The target is the bacterial large ribosomal subunit protein uL18: MTNNNEKLLRRKNRVRSKISGTNNRPRLSVFRSNTRLEVQLINDETSKTLLALTDDKSIKKTKTEKATDLGKIFAEKSIKAGYKSIVFDRRGNKYHGRIKAFADSARSSGLIF

The starting design is an 83-residue helical minibinder: GFEEEIDALERDLDELERTIREPGAFEALKATIDKIYALHSRVEAEKERSPENKALYEAYLDRLDAHMDQSSLIMQEYNKLQQ

Predicted starting complex, target first:
């Protein structure tokens, strides 16, 4: 009886599992800084990066527009390389702004997640 | 309302964790994921229309973000079962 709250708390804490990907469904990882959006497709079984892209600082567009462009390009390259279905890892970022623009665009361009 | 839809998606994800080994699991997972992303967009749009409810809608979006993470973990488990 006295351990019911501890049991519930332990269950909530163990939900923090690490997202990982394989060659068949690699992990799409998104890193956002104030100046750049960097995206990677990772095979965690081999610790290999299968695809990596970053937005182009020289293009005169908003960060959100660049994220949308990056999502389309990333999806096209990923699918061409044989990776149509992936596991999305937002890395704790809110699904908002540039992250949302990138991922919505990637999904619209045929990437399955 | 939104809270009921978010609760229903949570129940669907919890059920998928239990049923991921069954036939049709991938299609069911993908359908649930599509609903999560669609609902997220609907909640965000309503947040913009109702700034007086901003804190409530942000809490809903945080729950949907967590649903996205849970769906990724379920997809990961499905992936392991196919090996």
């Amino acid at each position: 009886m006295t351990n019911n709250n501890e049991k519930l708390l332990r269950r909530k804490n163990r939900v923090r599992s690490k997202i990982s990907g394989t060659n068949n469904r690699p992990r799409l990882s998104v890193f956002r800084s104030n100046t750049r959006l960097e995206v990677q497709l990772i095979n965690d079984e081999t610790s290999k990066t299968l695809l990596a892209l970053t937005d182009d600082k020289s293009i005169k567009k908003t960060k959100t527009e660049k994220a949308t462009d990056l999502g389309k390009i990333f999806a096209e390259k990923s699918i061409k390389a044989g990776y149509k279905s992936i596991v999305f890892d937002r890395r704790g970022n809110k699904y908002h702004g540039r992250i949302k623009a990138f991922a919505d665009s990637a999904r619209s361009s045929g990437l399955i997640f | 309302g939104f809270e009921e839809e978010i609760d229903a998606l949570e129940r669907d994800l919890d059920e998928l964790e239990r049923t991921i080994r069954e036939p049709g699991a991938f299609e069911a997972l993908k359908a649930t994921i599509d609903k999560i992303y669609a609902l997220h967009s609907r909640v965000e749009a309503e947040k913009e229309r109702s700034p007086e409810n901003k804190a409530l809608y942000e809490a809903y979006l945080d729950r949907l973000d967590a649903h996205m993470d849970q769906s990724s973990l379920i997809m990961q488990e499905y992936n392991k079962l196919q090996q």

Binder helix 2 lies against the target's Tyr95, His96, Lys100 and Arg107. Helix 3 runs from the target's Arg90 past a strand at Val87 and Phe88 to loops carrying Ile19, Ser20 and Arg25. All structures and binding effects here are computed, and however reasonable they look, none has been measured.

The first mutant, Asp69Leu with Gln76Asn, is strongly disfavored by the calculation. Leucine cannot replace Asp69's salt bridge to target Arg90, and asparagine may be too short to reach the target's Ser20 backbone as Gln76 does. No reliable pose emerges to test either idea.

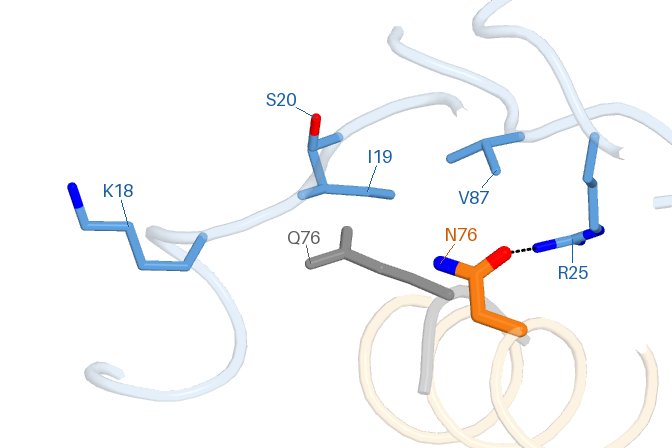
Gln76Asn near target Ile19, Ser20 and Arg25, with the old side chain gray, the new one orange and target residues blue. Here and below, any dashes link polar atoms that lie close in one sampled model; the text counts only contacts that most of the models share.

Met68Phe with Gln82Met is predicted to bind far more weakly, with no dependable placement. Met68 rests on target Tyr95, where a rigid ring may fit less well than a flexible chain; Gln82 only grazes target Arg25.

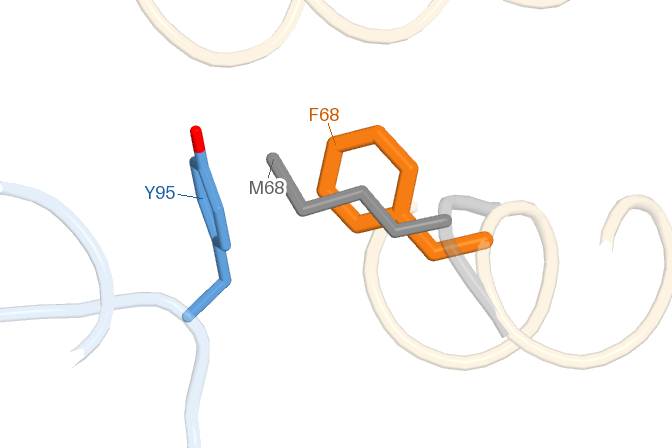
Met68Phe beside target Tyr95.

With Ala66Val and Asp69Ala, the modelled interface deteriorates sharply and the pose becomes uncertain. Ala66 contributes little contact, so I suspect the loss, once again, of Asp69's charge opposite target Arg90.

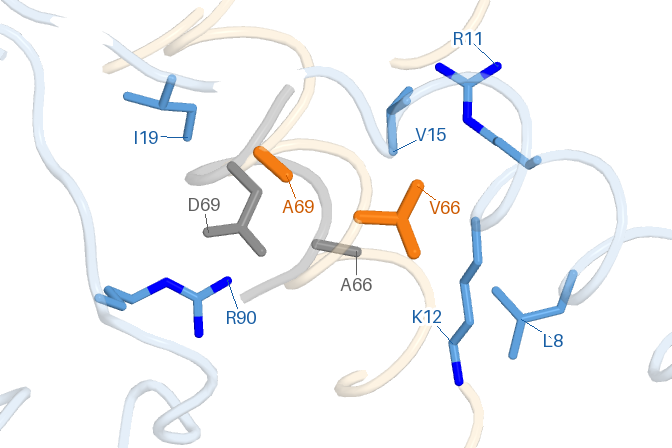
Ala66Val and Asp69Ala with target Leu8, Arg11 and Arg90.

On helix 2, Ser41His with Glu44Leu is predicted to weaken binding. Histidine preserves the hydrogen bond to target Lys100. Leucine still lies against that lysine but cannot make Glu44's hydrogen bond to target His96, the likelier cost.

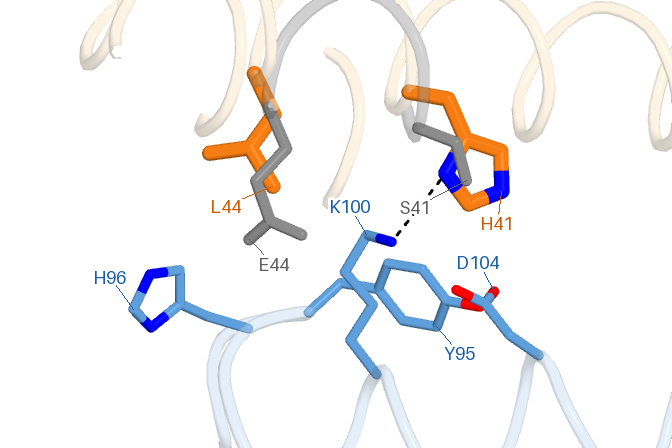
Glu44Leu and Ser41His with target His96 and Lys100.

Glu44Gln with Tyr78Leu is heavily disfavored by the calculation. Glu44 leaves target His96 and Lys100 on becoming glutamine, and leucine gives up the tyrosine's packing on target Arg25. The binder shifts, and its Asp65 also loses a hydrogen bond to the target's Tyr95 backbone.

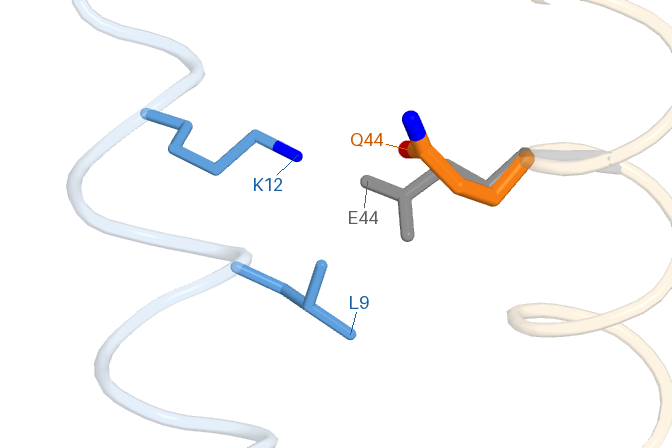
Glu44Gln near target Leu9 and Lys12, with the old binder superposed on the new pose.

His67Phe with Asn79Tyr is predicted to strengthen binding, and this mutant becomes the current lead. Phe67 settles against target Arg11, whereas histidine has no lasting partner. Tyr79 trades hydrogen bonds to target Thr22 and Arg25 for packing across Arg25, Ser85 and Val87. Aromatic faces suit arginine side chains, which may explain the gain at either position.

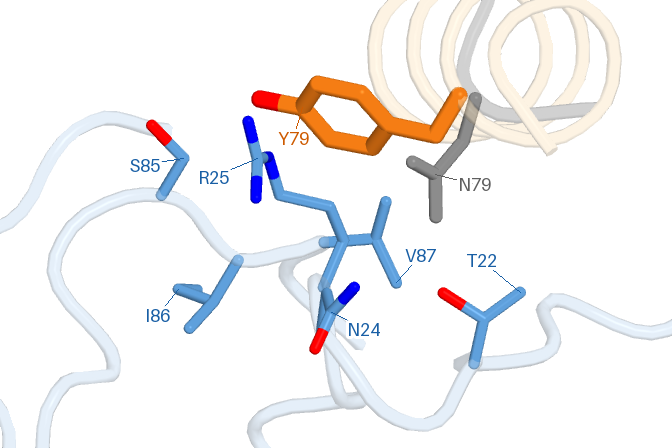
Asn79Tyr with target Thr22, Arg25, Ser85 and Val87.

Adding Leu73Gln and Met75Gln improves the modelled interface, and both are carried forward. Leu73 packs against target Val15, Ser17 and Ile19; glutamine instead hydrogen-bonds to the Ser17 backbone, plausibly a better match for an exposed loop. Gln75 gives up most of methionine's contact with target Phe113, so that packing seems dispensable.

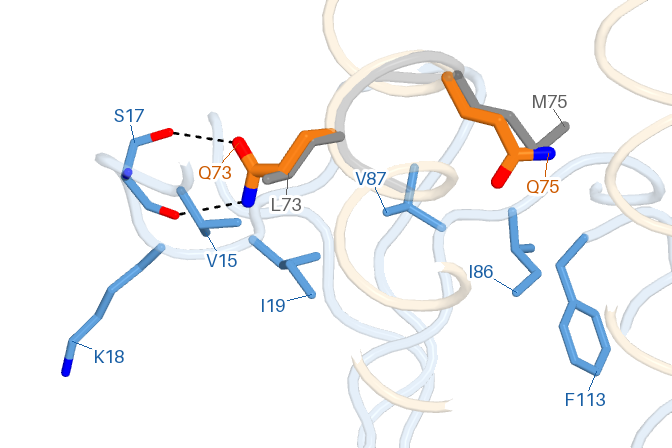
Leu73Gln and Met75Gln with target Ser17, Ile19, Ile86 and Phe113.

Ser41Asp with Gln76Tyr is predicted to weaken binding greatly. Asp41 forms a salt bridge with target Lys100 but also sits near the like charge of target Asp104. Tyr76 merely leans on target Ser20, sacrificing glutamine's hydrogen bonds there and its packing on Ile19. Either could be responsible.

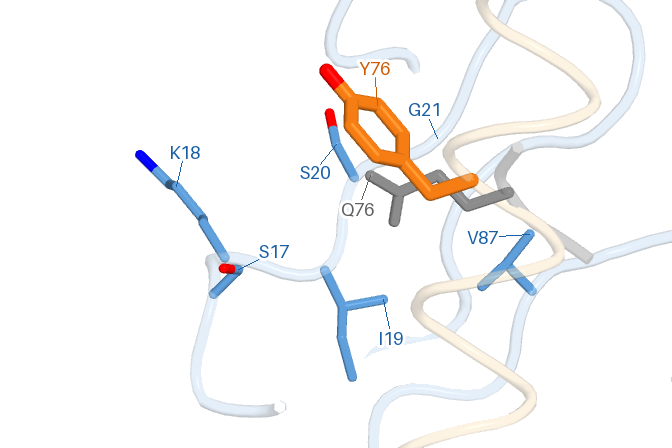
Gln76Tyr with target Lys18, Ile19 and Ser20.

The calculation favors Ser41Thr with Ala66Ser, which join the current lead. Threonine keeps the hydrogen bond to target Lys100 without adding charge. Ala66 only brushes target Arg11, whereas Ser66 hydrogen-bonds to it through both side chain and backbone. That looks like the main gain, though other contacts rearrange too, with binder Arg63 now packing on target Leu8.

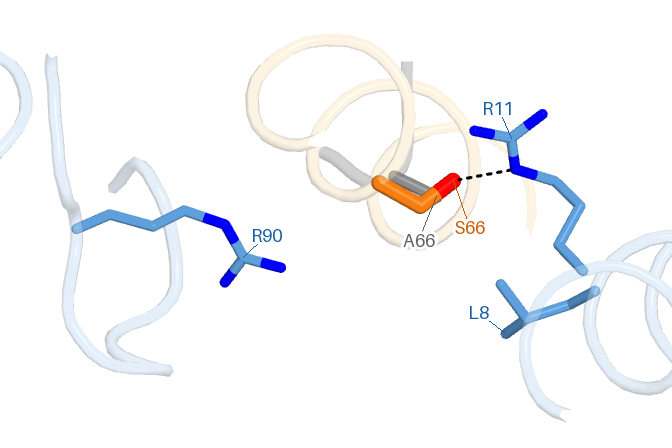
Ala66Ser with target Leu8, Arg11 and Arg90.

Asp62Tyr with Arg63Tyr is predicted to bind much more weakly and yields no trustworthy pose. Asp62 pairs with target Lys94, while Arg63 hydrogen-bonds to target Asn4 and lies along Lys7 and Leu8. Removing the like charge near Lys7 apparently does not offset the losses or the added bulk.

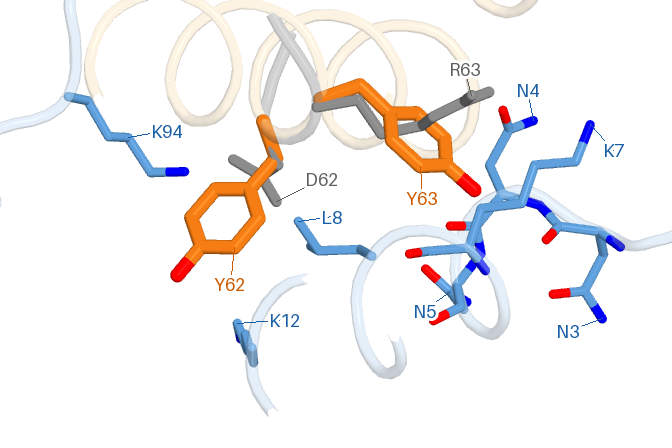
Arg63Tyr and Asp62Tyr superposed on the earlier pose, near target Asn4, Lys7, Leu8 and Lys94.

Under Asp65Asn and Gln76Met, the modelled interface deteriorates badly. Asp65 holds target Arg90 and Tyr95, and Gln76 hydrogen-bonds along the target loop from Ser17 to Ser20. The mutant docks differently, with Asn65 making no persistent contact and Met76 against target Ile112, suggesting that one or both original residues fix the orientation.

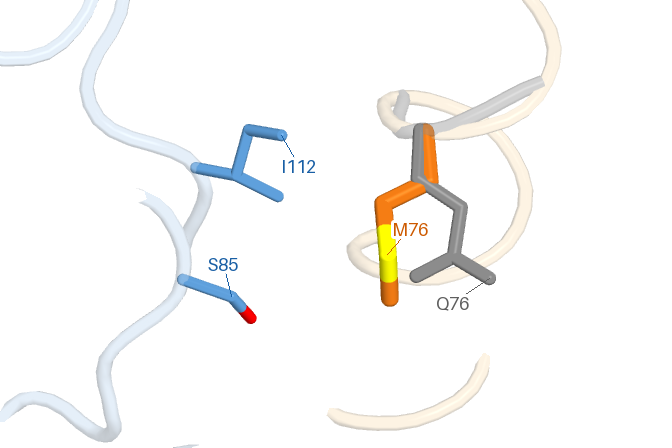
Gln76Met near target Ser85 and Ile112, with the old binder superposed on the new pose.

Met68Ala with Lys80Phe is strongly disfavored by the calculation, which cannot place it with confidence. Lys80 scarcely reaches target Ser20 and Thr22, so the more obvious loss is Met68's packing on target Tyr95, which alanine is probably too small to supply.

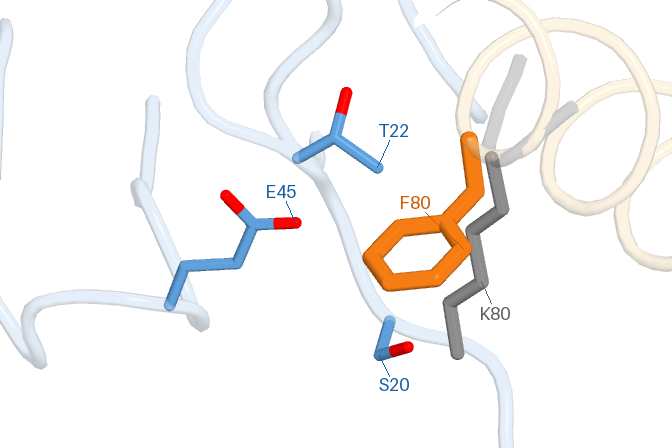
Lys80Phe superposed on the earlier pose, near target Ser20, Thr22 and Glu45.

For Asp69Glu with Tyr79His, predicted binding is far weaker. The binder adopts another pose: Glu69 abandons target Arg90, and His79 moves from target Arg25 and Val87 to Gly110 and the Arg107 backbone. Keeping the charge at position 69 is not enough in this pairing.

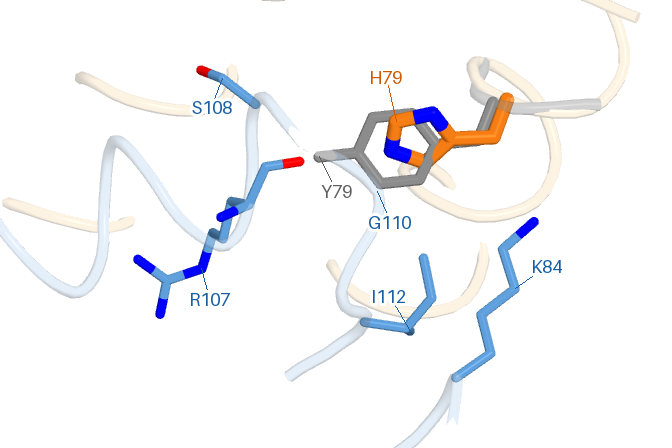
Tyr79His near target Arg107 and Gly110, with the old binder superposed on the new pose.

Tyr60Phe with Ser72Asn is predicted to bind more weakly. Phe60 still touches target Asn4, and Asn72 retains the hydrogen bond to the target's Phe88 backbone while packing on Val87 instead of Ile19. Binder Ser66 loses its hold on target Arg11, but salt bridges form elsewhere, so the contacts give no clear explanation.

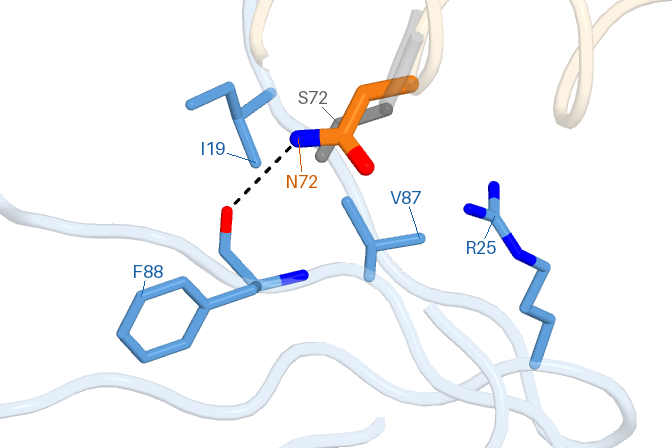
Ser72Asn with target Ile19, Val87 and Phe88.

The calculation disfavors Glu44Gln with Asp65Glu. Glu65 keeps aspartate's hydrogen bonds and adds a salt bridge to target Arg90, but Gln44 again lets go of target His96 and Lys100. Binder Asp34 and His40 also lose polar contacts with target Arg107 and Tyr95, as though helix 2 has loosened.

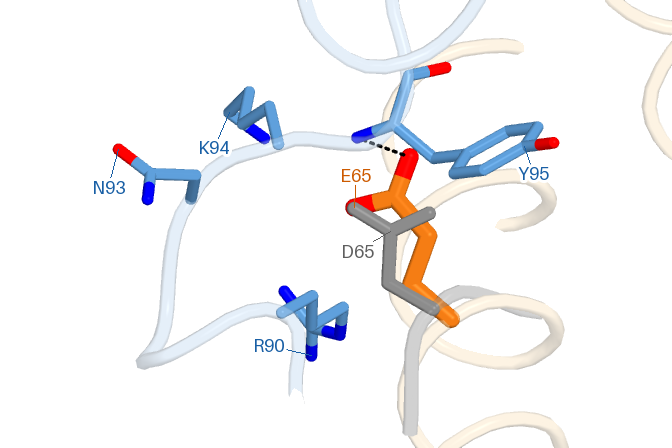
Asp65Glu with target Arg90, Lys94 and Tyr95.

Phe67His with Tyr79Asn, restoring the starting residues, is predicted to weaken binding substantially. Asn79 hydrogen-bonds to target Arg25 but no longer covers Val87. His67 disengages from target Arg11, as do the hydrogen bonds of neighboring binder Ser66. This supports the aromatic pair without separating their contributions.

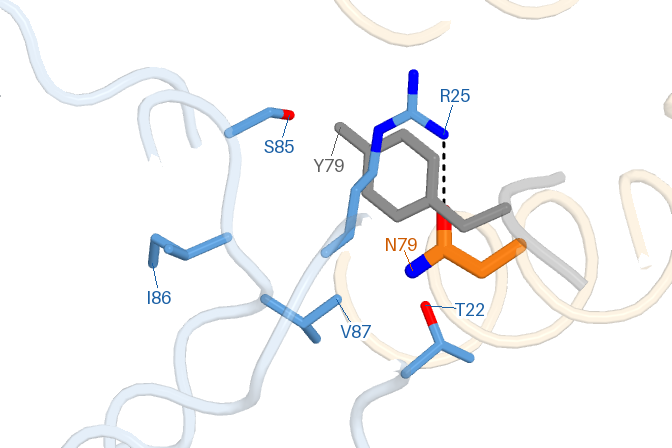
Tyr79Asn with target Thr22, Arg25 and Val87.

With Gln70Arg and Gln75Leu, the modelled interface deteriorates markedly. Leu75 gains packing on target Val87, but Arg70 loses glutamine's contacts with target Arg11 and Arg16, perhaps through charge repulsion. Salt bridges from binder helix 1 to target Lys7, Arg11 and Arg14 also disappear.

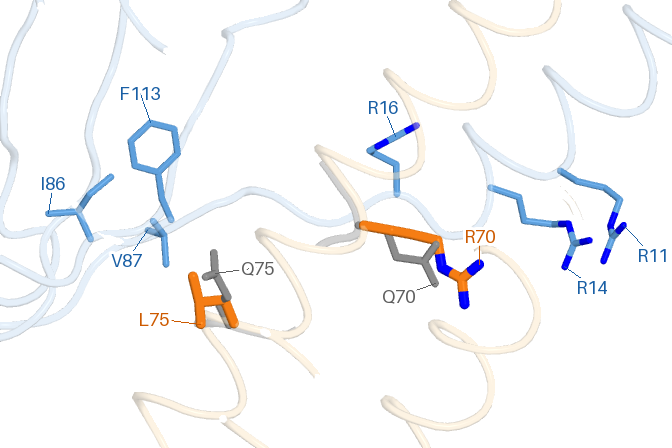
Gln75Leu and Gln70Arg with target Arg11, Arg16 and Val87.

Glu10Asp with Asp34Asn is predicted to bind far more weakly. The shorter Asp10 still pairs with target Arg11, whereas neutral Asn34 loses the salt bridge to target Arg107, making it the likelier cause. Binder Arg63 also comes away from target Asn4.

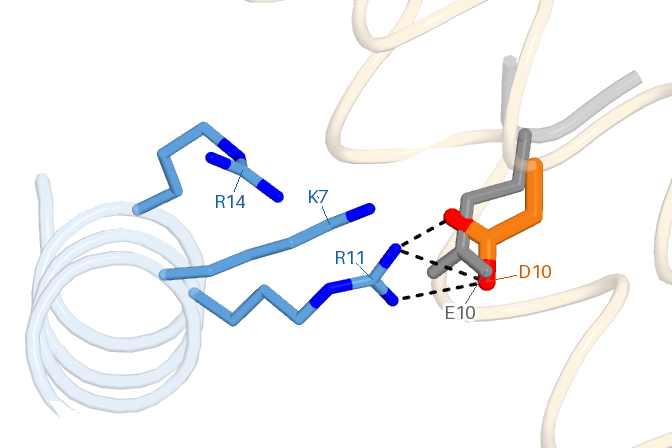
Glu10Asp with target Lys7, Arg11 and Arg14.

The best design therefore carries Ser41Thr, Ala66Ser, His67Phe, Leu73Gln, Met75Gln and Asn79Tyr. It is strongly favored over the start, and its interface is predicted with confidence: GFEEEIDALERDLDELERTIREPGAFEALKATIDKIYALHTRVEAEKERSPENKALYEAYLDRLDSFMDQSSQIQQEYYKLQQ

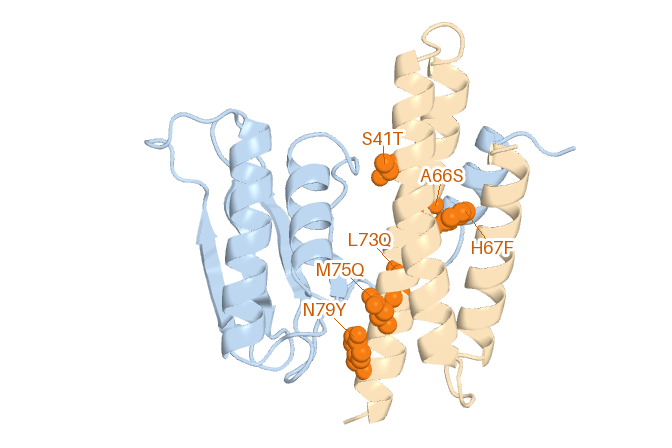
The final complex, with the target pale blue, the binder pale orange and side chains that differ from the start as orange spheres.

Since the mutations come in pairs, individual preferences remain inferences. Overall, the predictions favor a binder that meets this basic surface with acids: Asp34 at target Arg107, Glu44 at His96 and Lys100, Asp62 at Lys94, and Asp65 and Asp69 at Arg90. Helix 1 acids add pairings with target Lys7, Arg11, Arg14 and Arg16.

For packing, they favor binder Tyr37, His40 and Met68 around target Tyr95, Phe67 on target Arg11, and Tyr79 over target Arg25 and Val87. Small hydroxyl side chains suit binder positions 41, 66 and 72, while glutamines at 70, 73 and 76 supply hydrogen bonds to target Arg11 and the loop from Arg16 to Ser20.

The calculation argues against neutralizing the acids at binder positions 34, 44, 65 and 69, replacing Gln76, resizing Met68, or putting bulky rings at 62 and 63. It also discourages like charges, whether an acid near target Asp104 or an arginine facing target Arg11 and Arg16.